Q: What is the starting design, and how does it sit on its target?

A: It is a nanobody (VHH) paired with the sporulation protein YqfC from Eubacteriales, possibly just one domain of it.

Target: MRGEPGLKKKKKEIRIKETEYKKSRAERIAEALDLPKDIVLNLPKLIFTGNRELFIENYQGIVEYSDTVIRLNTSDCLLKVTGRGLGIKNIATEEITLCGDIKSLEFS

Starting nanobody: EVQLVESGGGLVQPGGSLRLSCAASGGTFSDDIMGWFRQAPGKEREFVAAINWSDGGTAYADSVKGRFTISADNSKNTAYLQMNSLKPEDTAVYYCAKVLGSYFDDWGQGTLVTVSS

The two are predicted to dock like this:
């Protein structure tokens, strides 16, 4: 194992309920240095508006694009958005808003 | 209502470059996202690149990032796709379209790019 499973996991968040966050592995380095995690790791930030819109910050590129599947590359993982009538609502610097009838999101 | 005309395709050797143009008439791009798509024989149409005219934000397919550059010229109502370091797998008919929501009704006729040694 490449150090990923035991790598600075702060399982404290699993034991301590947060308002609406599960502990993420993305927090490890930023917490050690007391820095915002998305700045240090350039991790994607995802905000859903229902199942109709998905706003994404800090994505790297589009791997696949269709009205049923959109895949996006990020620094940490590949995002796969599956649904119907999928498309792009907006693009800005390192930000993209997807729209449509979103059925699932997978991390790989 | 908006008419899109692609041009600039042709035959080029691997490693070569081409610049595609997408000229719009009957409307403007001012609030639109303009995109390039491509379709190789026997394959589904795939996304290549898009640009937001209002702030110049861009998105690229991972397979072309670093090799292709999308840009826009407001004075000519035209978007461009500069394609460098072309590979045989870039061979396709290239289409431009408005990329707004899930509906794409403004496809052009396409311009053929063939990358072959």
């Amino acid at each position: 194992m490449r150090g990923e499973p035991g790598l600075k996991k702060k399982k404290k968040e699993i034991r301590i309920k947060e308002t609406e966050y599960k502990k993420s592995r993305a927090e490890r380095i930023a917490e050690a240095l007391d820095l915002p995690k998305d700045i240090v790791l350039n991790l994607p930030k995802l905000i859903f508006t229902g199942n109709r819109e998905l706003f994404i910050e800090n994505y790297q590129g589009i791997v696949e694009y269709s009205d049923t599947v959109i895949r996006l590359n990020t620094s940490d993982c590949l995002l796969k958005v599956t649904g119907r009538g999928l498309g792009i609502k907006n693009i800005a610097t390192e930000e993209i808003t997807l729209c449509g009838d979103i059925k699932s999101l997978e991390f790989s | 209502e908006v008419q899109l005309v692609e041009s600039g395709g042709g035959l080029v050797q691997p490693g070569g470059s081409l610049r595609l143009s997408c000229a719009a008439s009957g409307g403007t791009f001012s609030d639109d996202i303009m995109g390039w798509f491509r379709q190789a024989p026997g394959k589904e149409r795939e996304f290549v690149a898009a640009i937001n005219w209002s702030d110049g934000g861009t998105a690229y397919a991972d397979s072309v990032k670093g090799r292709f550059t999308i840009s826009a010229d407001n004075s000519k109502n035209t978007a461009y796709l500069q394609m460098n370091s072309l590979k045989p797998e870039d061979t396709a008919v290239y289409y431009c379209a408005k990329v707004l929501g899930s509906y794409f009704d403004d496809w052009g006729q396409g311009t053929l790019v063939t990358v072959s040694s």

The nanobody has no reliable placement on the target. All structures and binding outcomes here are computed rather than measured. Numbering is sequential along each chain, with no antibody scheme, and every swap is in the binder.

Q: In which direction do p.Asn52Arg and p.Gly57Leu, both in CDR2, push predicted binding?

A: Downward. A small amide becomes a long cation and a flexible glycine gains a greasy side chain. Neither version docks convincingly, so contacts cannot explain the drop.

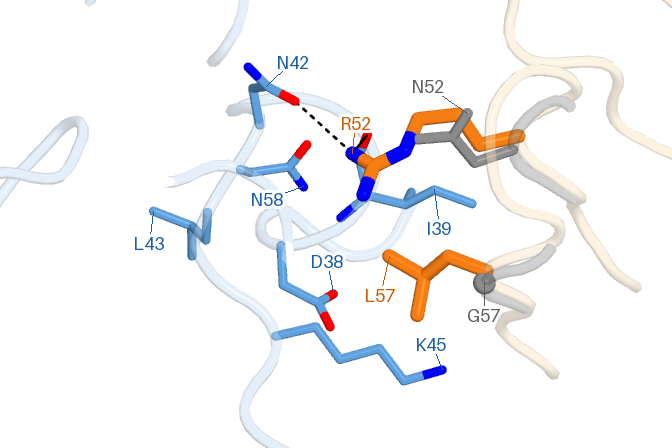
The p.Asn52Arg and p.Gly57Leu swaps near target Asp38, Ile39 and Asn42, with old side chains gray, new ones orange and target residues blue. These views use one predicted model apiece and draw its polar contacts as dashes; the discussion ignores those that don't recur across predictions.

Q: What is the expected outcome of p.Asn52Arg with the CDR3 swap p.Gly101Ser?

A: Probably diminished binding, still without a settled pose. Arg52 features in both losses, but it has a partner each time and cannot be blamed alone.

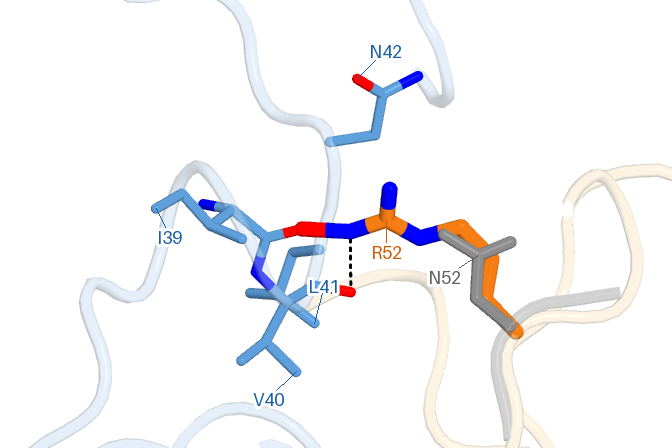
The p.Asn52Arg swap with target Ile39, Val40, Leu41 and Asn42.

Q: Are p.Gly57Asp and p.Ala59Val bad news for predicted binding?

A: Yes, they are. CDR2 gains a negative charge and a branched side chain, with no dependable contacts before or after to show which matters.

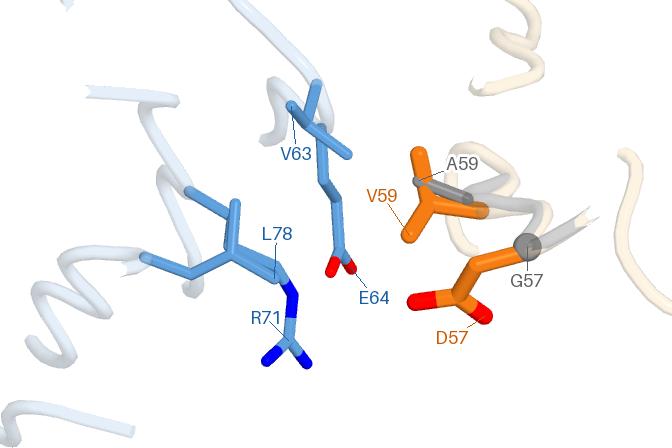
The p.Gly57Asp and p.Ala59Val swaps with target Val63, Glu64 and Arg71.

Q: Is the design with p.Gly57Arg and p.Ala59Thr predicted to bind more tightly than the running best?

A: No, less tightly, and its placement is uncertain. A positive charge at 57 with a polar branch at 59 also falls short of the original small residues.

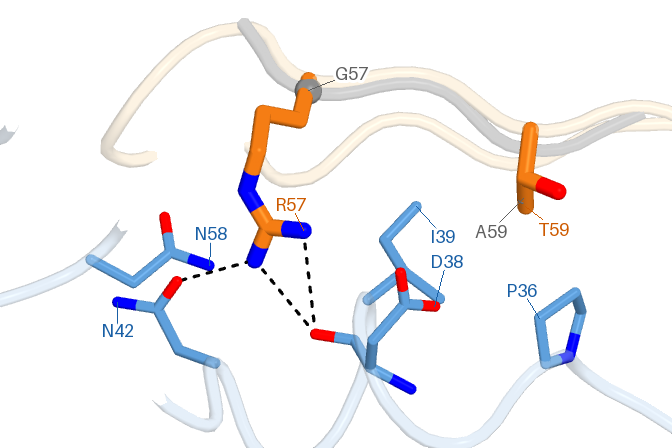
The p.Gly57Arg and p.Ala59Thr swaps with target Pro36, Asp38 and Ile39.

Q: Do p.Asn52Met and p.Gly57Ser count as a predicted gain, a loss or neutral?

A: A loss, with no clear interface to inspect. Even serine restricts a backbone more than glycine does, so CDR2 may need freedom at 57, though losing the amide at 52 could equally be responsible.

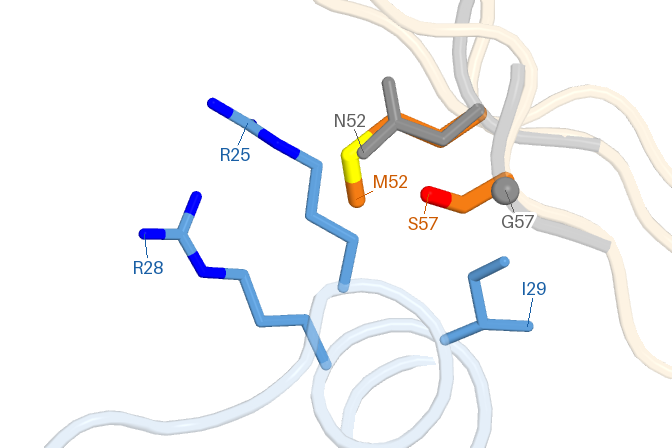
The p.Asn52Met and p.Gly57Ser swaps with target Arg25, Arg28 and Ile29.

Q: Does the design with p.Gly101Pro and p.Phe104Tyr, both in CDR3, lose predicted affinity?

A: No, it is roughly preserved. Proline stiffens the loop, while tyrosine keeps the aromatic ring and adds a hydroxyl. The pose remains unresolved, and neither swap is carried forward.

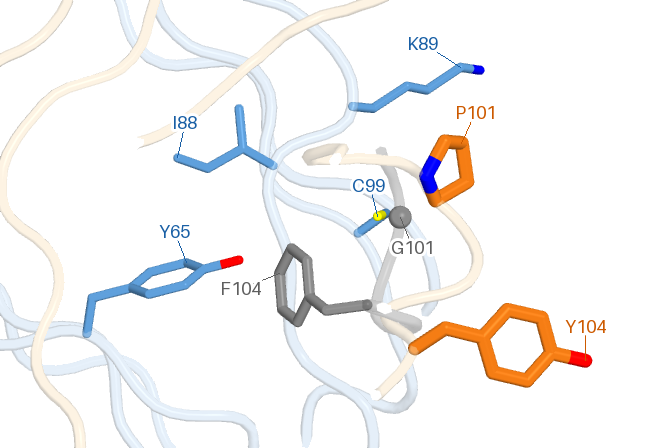
The p.Gly101Pro and p.Phe104Tyr swaps with target Tyr65, Ile88 and Lys89.

Q: Which way do p.Asn52Leu and p.Leu100His move predicted binding?

A: Down. CDR2 gives up a hydrogen-bonding side chain and CDR3 acquires one, but no trustworthy pose emerges to explain the cost.

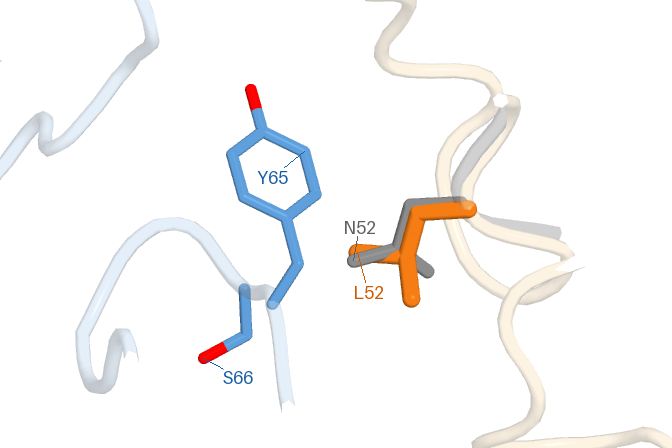
The p.Asn52Leu swap with target Tyr65 and Ser66.

Q: What should we expect from p.Asn52Phe with p.Ser102Asn?

A: Probably weaker binding. An aromatic ring enters CDR2 and a larger polar group enters CDR3. Where either would meet the target is unclear.

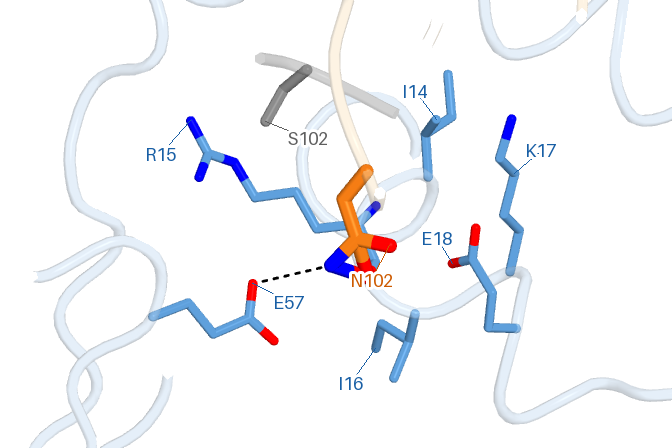
The p.Ser102Asn swap with target Arg15, Ile16, Lys17 and Glu18.

Q: Do p.Asp55Leu and p.Ala59Ile spell trouble for predicted binding?

A: Yes. Both make CDR2 more hydrophobic, which generally pays only when the new side chains find a snug place to bury themselves. No such fit is established here.

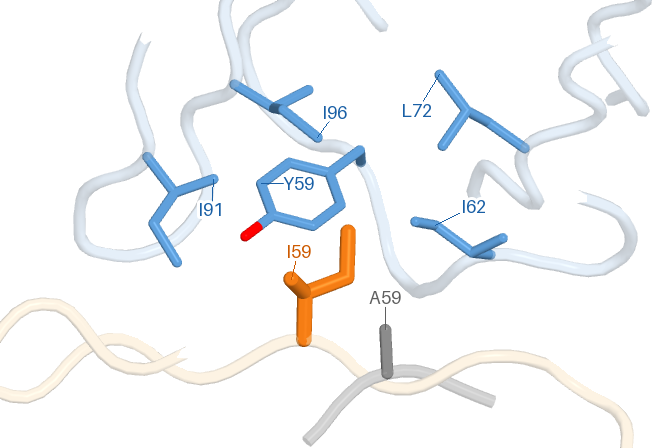
The p.Ala59Ile swap with target Tyr59, Ile62 and Ile91.

Q: Are p.Gly57Asp and p.Leu100Gly expected to give a tighter grip than the running best?

A: No, a looser one. CDR2 loses a glycine and CDR3 gains one, probably shifting their flexibility, but there are no credible contacts to compare.

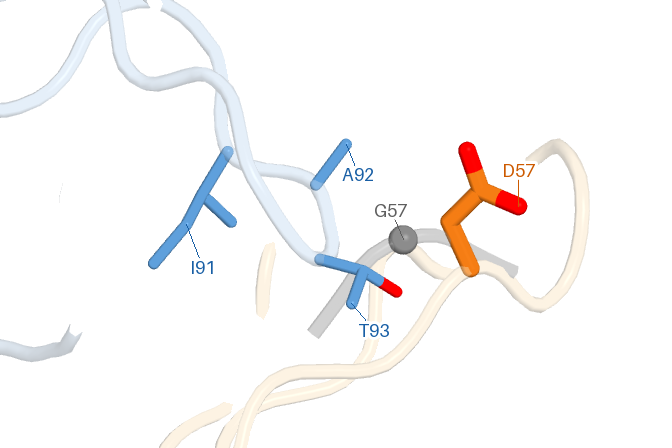
The p.Gly57Asp swap with target Ile91, Ala92 and Thr93.

Q: How would you label p.Gly57Glu with p.Phe104Val: predicted gain, loss or neutral?

A: Loss. CDR2 takes on an acid and CDR3 loses a ring, again without a firm pose. The starting design is still the running best.

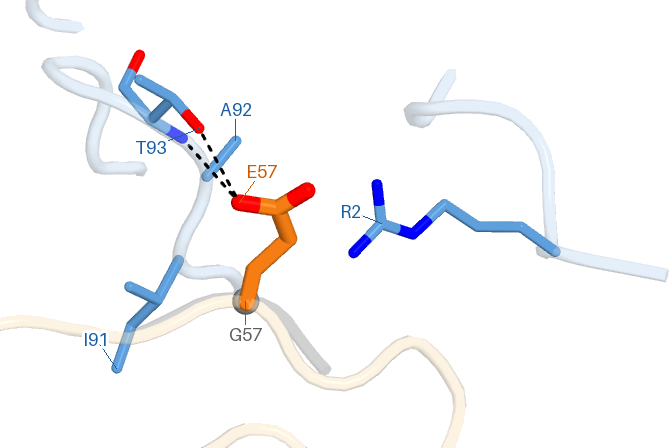
The p.Gly57Glu swap with target Arg2, Ile91, Ala92 and Thr93.

Q: Do p.Ser102Gly and p.Tyr103His, neighbors in CDR3, cost predicted affinity?

A: No, they gain it, and a confident pose appears. Ser102 and Tyr103 had no reliable contacts. Now Gly102 hydrogen-bonds backbone to backbone with Ile88, in a target strand. His103 rests against target loop residues Gly85 and Leu86 and hydrogen-bonds to their backbone.

Glycine may let CDR3 bend close to the strand, while histidine offers a smaller ring with polar nitrogens suited to exposed backbone. Their separate contributions are unknown, and both enter the running best.

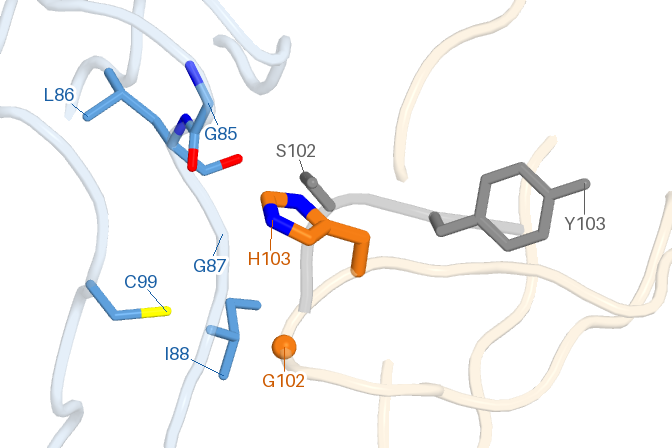
The p.Ser102Gly and p.Tyr103His swaps with target Gly85, Leu86, Gly87 and Ile88.

Q: In which direction do p.Trp53Phe in CDR2 and p.Val99Asp in CDR3 push predicted binding?

A: Upward, though the contacts don't explain it. Neither ring at 53 touches the target consistently, and Asp99 only grazes target Ile88, as Val99 did. The binder's His103 even stops packing against target Leu86. An effect on loop shape is possible, and both swaps are carried forward.

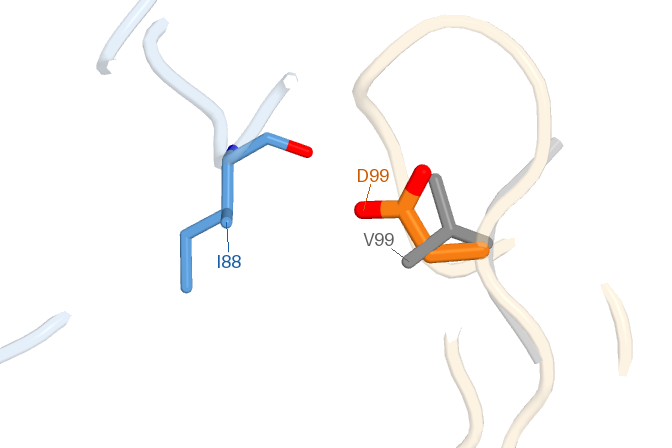
The p.Val99Asp swap with target Ile88.

Q: What is the expected outcome of p.Asn52Asp with p.Asp99Glu?

A: Probably much weaker binding, and the pose is no longer reliable. In the running best, Asn52 hydrogen-bonds to target Asn90 and the backbone of Ile91, and also packs against Ile91. Aspartate has nearly the same shape but is charged and lacks the amide's hydrogen-bond donor, which could undo that arrangement. Asp99 only brushed target Ile88, yet the longer glutamate may contribute too.

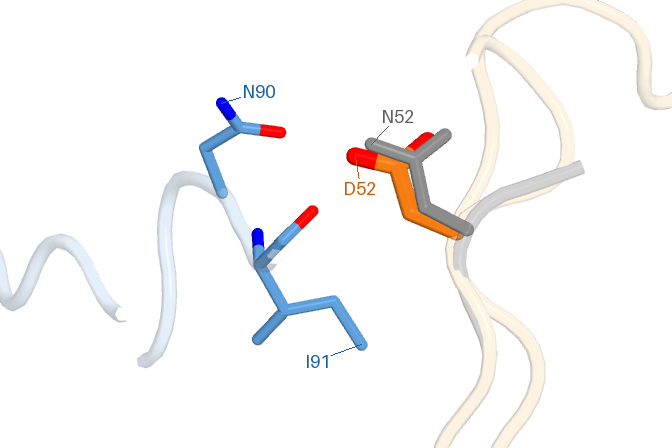
The p.Asn52Asp swap with target Asn90 and Ile91.

Q: Are p.Asn52Ser and p.Ala59Ile bad news for predicted binding?

A: Yes, very bad, with no convincing pose left. Both original residues lean on target Ile91. Serine may be too short to reproduce the hydrogen bonds of Asn52, and isoleucine may crowd the space that Ala59 fills. That would fit the earlier losses with valine, threonine and isoleucine at 59, although none came alone.

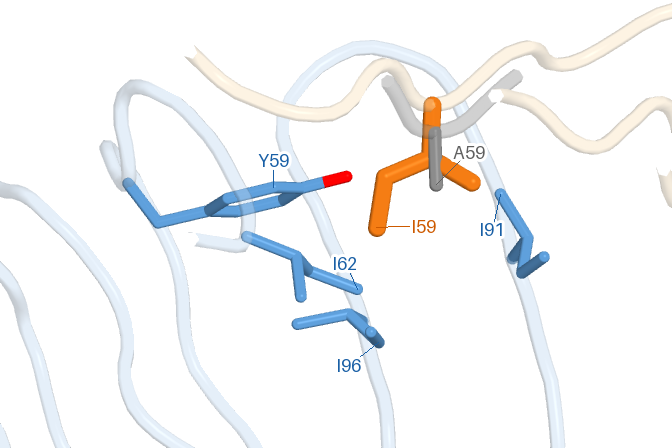
The p.Ala59Ile swap with target Tyr59, Ile62, Ile91 and Ile96.

Q: With p.Asp99Ser and p.Phe104Leu, is the binder predicted to hold on more tightly than the running best?

A: No, far less tightly, and its placement becomes uncertain. Asp99 had only a glancing contact with target Ile88, whereas Phe104 packed against target Tyr65. Leucine is hydrophobic but lacks a flat aromatic face. A need for that ring would fit the earlier loss with valine and the even result with tyrosine, but removing the charge at 99 may also matter.

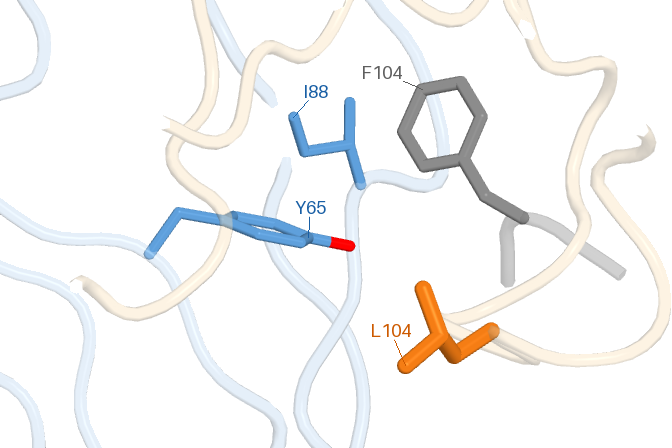
The p.Phe104Leu swap with target Tyr65 and Ile88.

Q: Are the CDR2 swaps p.Asp55Asn and p.Thr58Ala a predicted gain, a loss or neutral?

A: A gain. Asp55 only skimmed target Ile91 and Ala92, whereas Asn55 hydrogen-bonds to the backbone of Ile91. An amide can donate to a backbone carbonyl, as a charged aspartate cannot, which plausibly helps. Ala58 keeps threonine's faint contacts with target Tyr59 and Ile91 and loses the one with Ala92. The credit belongs to the pair, and both are kept.

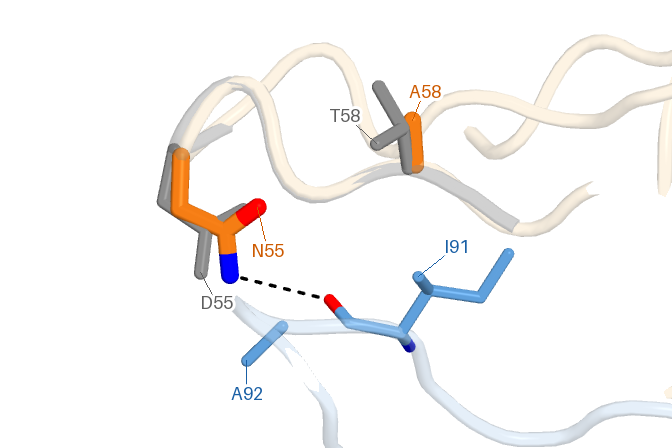
The p.Asp55Asn and p.Thr58Ala swaps with target Ile91 and Ala92.

Q: Which design is best overall?

A: That last one, carrying p.Trp53Phe, p.Asp55Asn, p.Thr58Ala, p.Val99Asp, p.Ser102Gly and p.Tyr103His. It has a confident interface and is predicted to bind far better than the start.

Final nanobody: EVQLVESGGGLVQPGGSLRLSCAASGGTFSDDIMGWFRQAPGKEREFVAAINFSNGGAAYADSVKGRFTISADNSKNTAYLQMNSLKPEDTAVYYCAKDLGGHFDDWGQGTLVTVSS

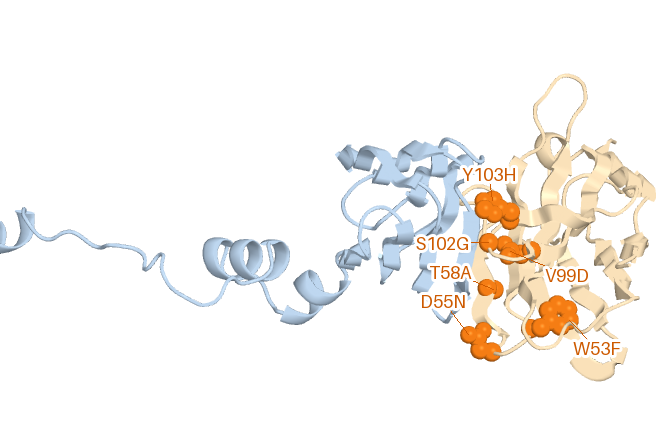
The whole final complex, with the target pale blue, the binder pale orange and side chains that differ from the start as orange spheres.

Q: What does this target want from a binder?

A: The predictions favor hydrogen bonds to its backbone, supported by hydrophobic packing. Around target Asn90 and Ile91, they favor neutral amides at binder positions 52 and 55 and a small Ala59, with Ile33 of CDR1 packing alongside. In CDR3, they favor Gly102 pairing with target Ile88, His103 bonding to target Gly85, and an aromatic ring at 104 against target Tyr65.

The binder's framework contributes too, though no swap tests it. Phe37 and Phe47 meet target Tyr65, and Phe47 also meets Ile62. Binder Tyr60 and Asp62 pair with the backbone of target Ile62, Asp62 also engages target Val63 and Asn73, and binder Lys65 bonds to the backbone of target Gln60.

The predictions argue against replacing the binder's Asn52, Gly57 or Leu100, enlarging Ala59, or removing the ring at 104. Phe53 and Asp99 are worth keeping despite making little or no contact. Since every swap comes with a partner, each of these preferences remains an inference.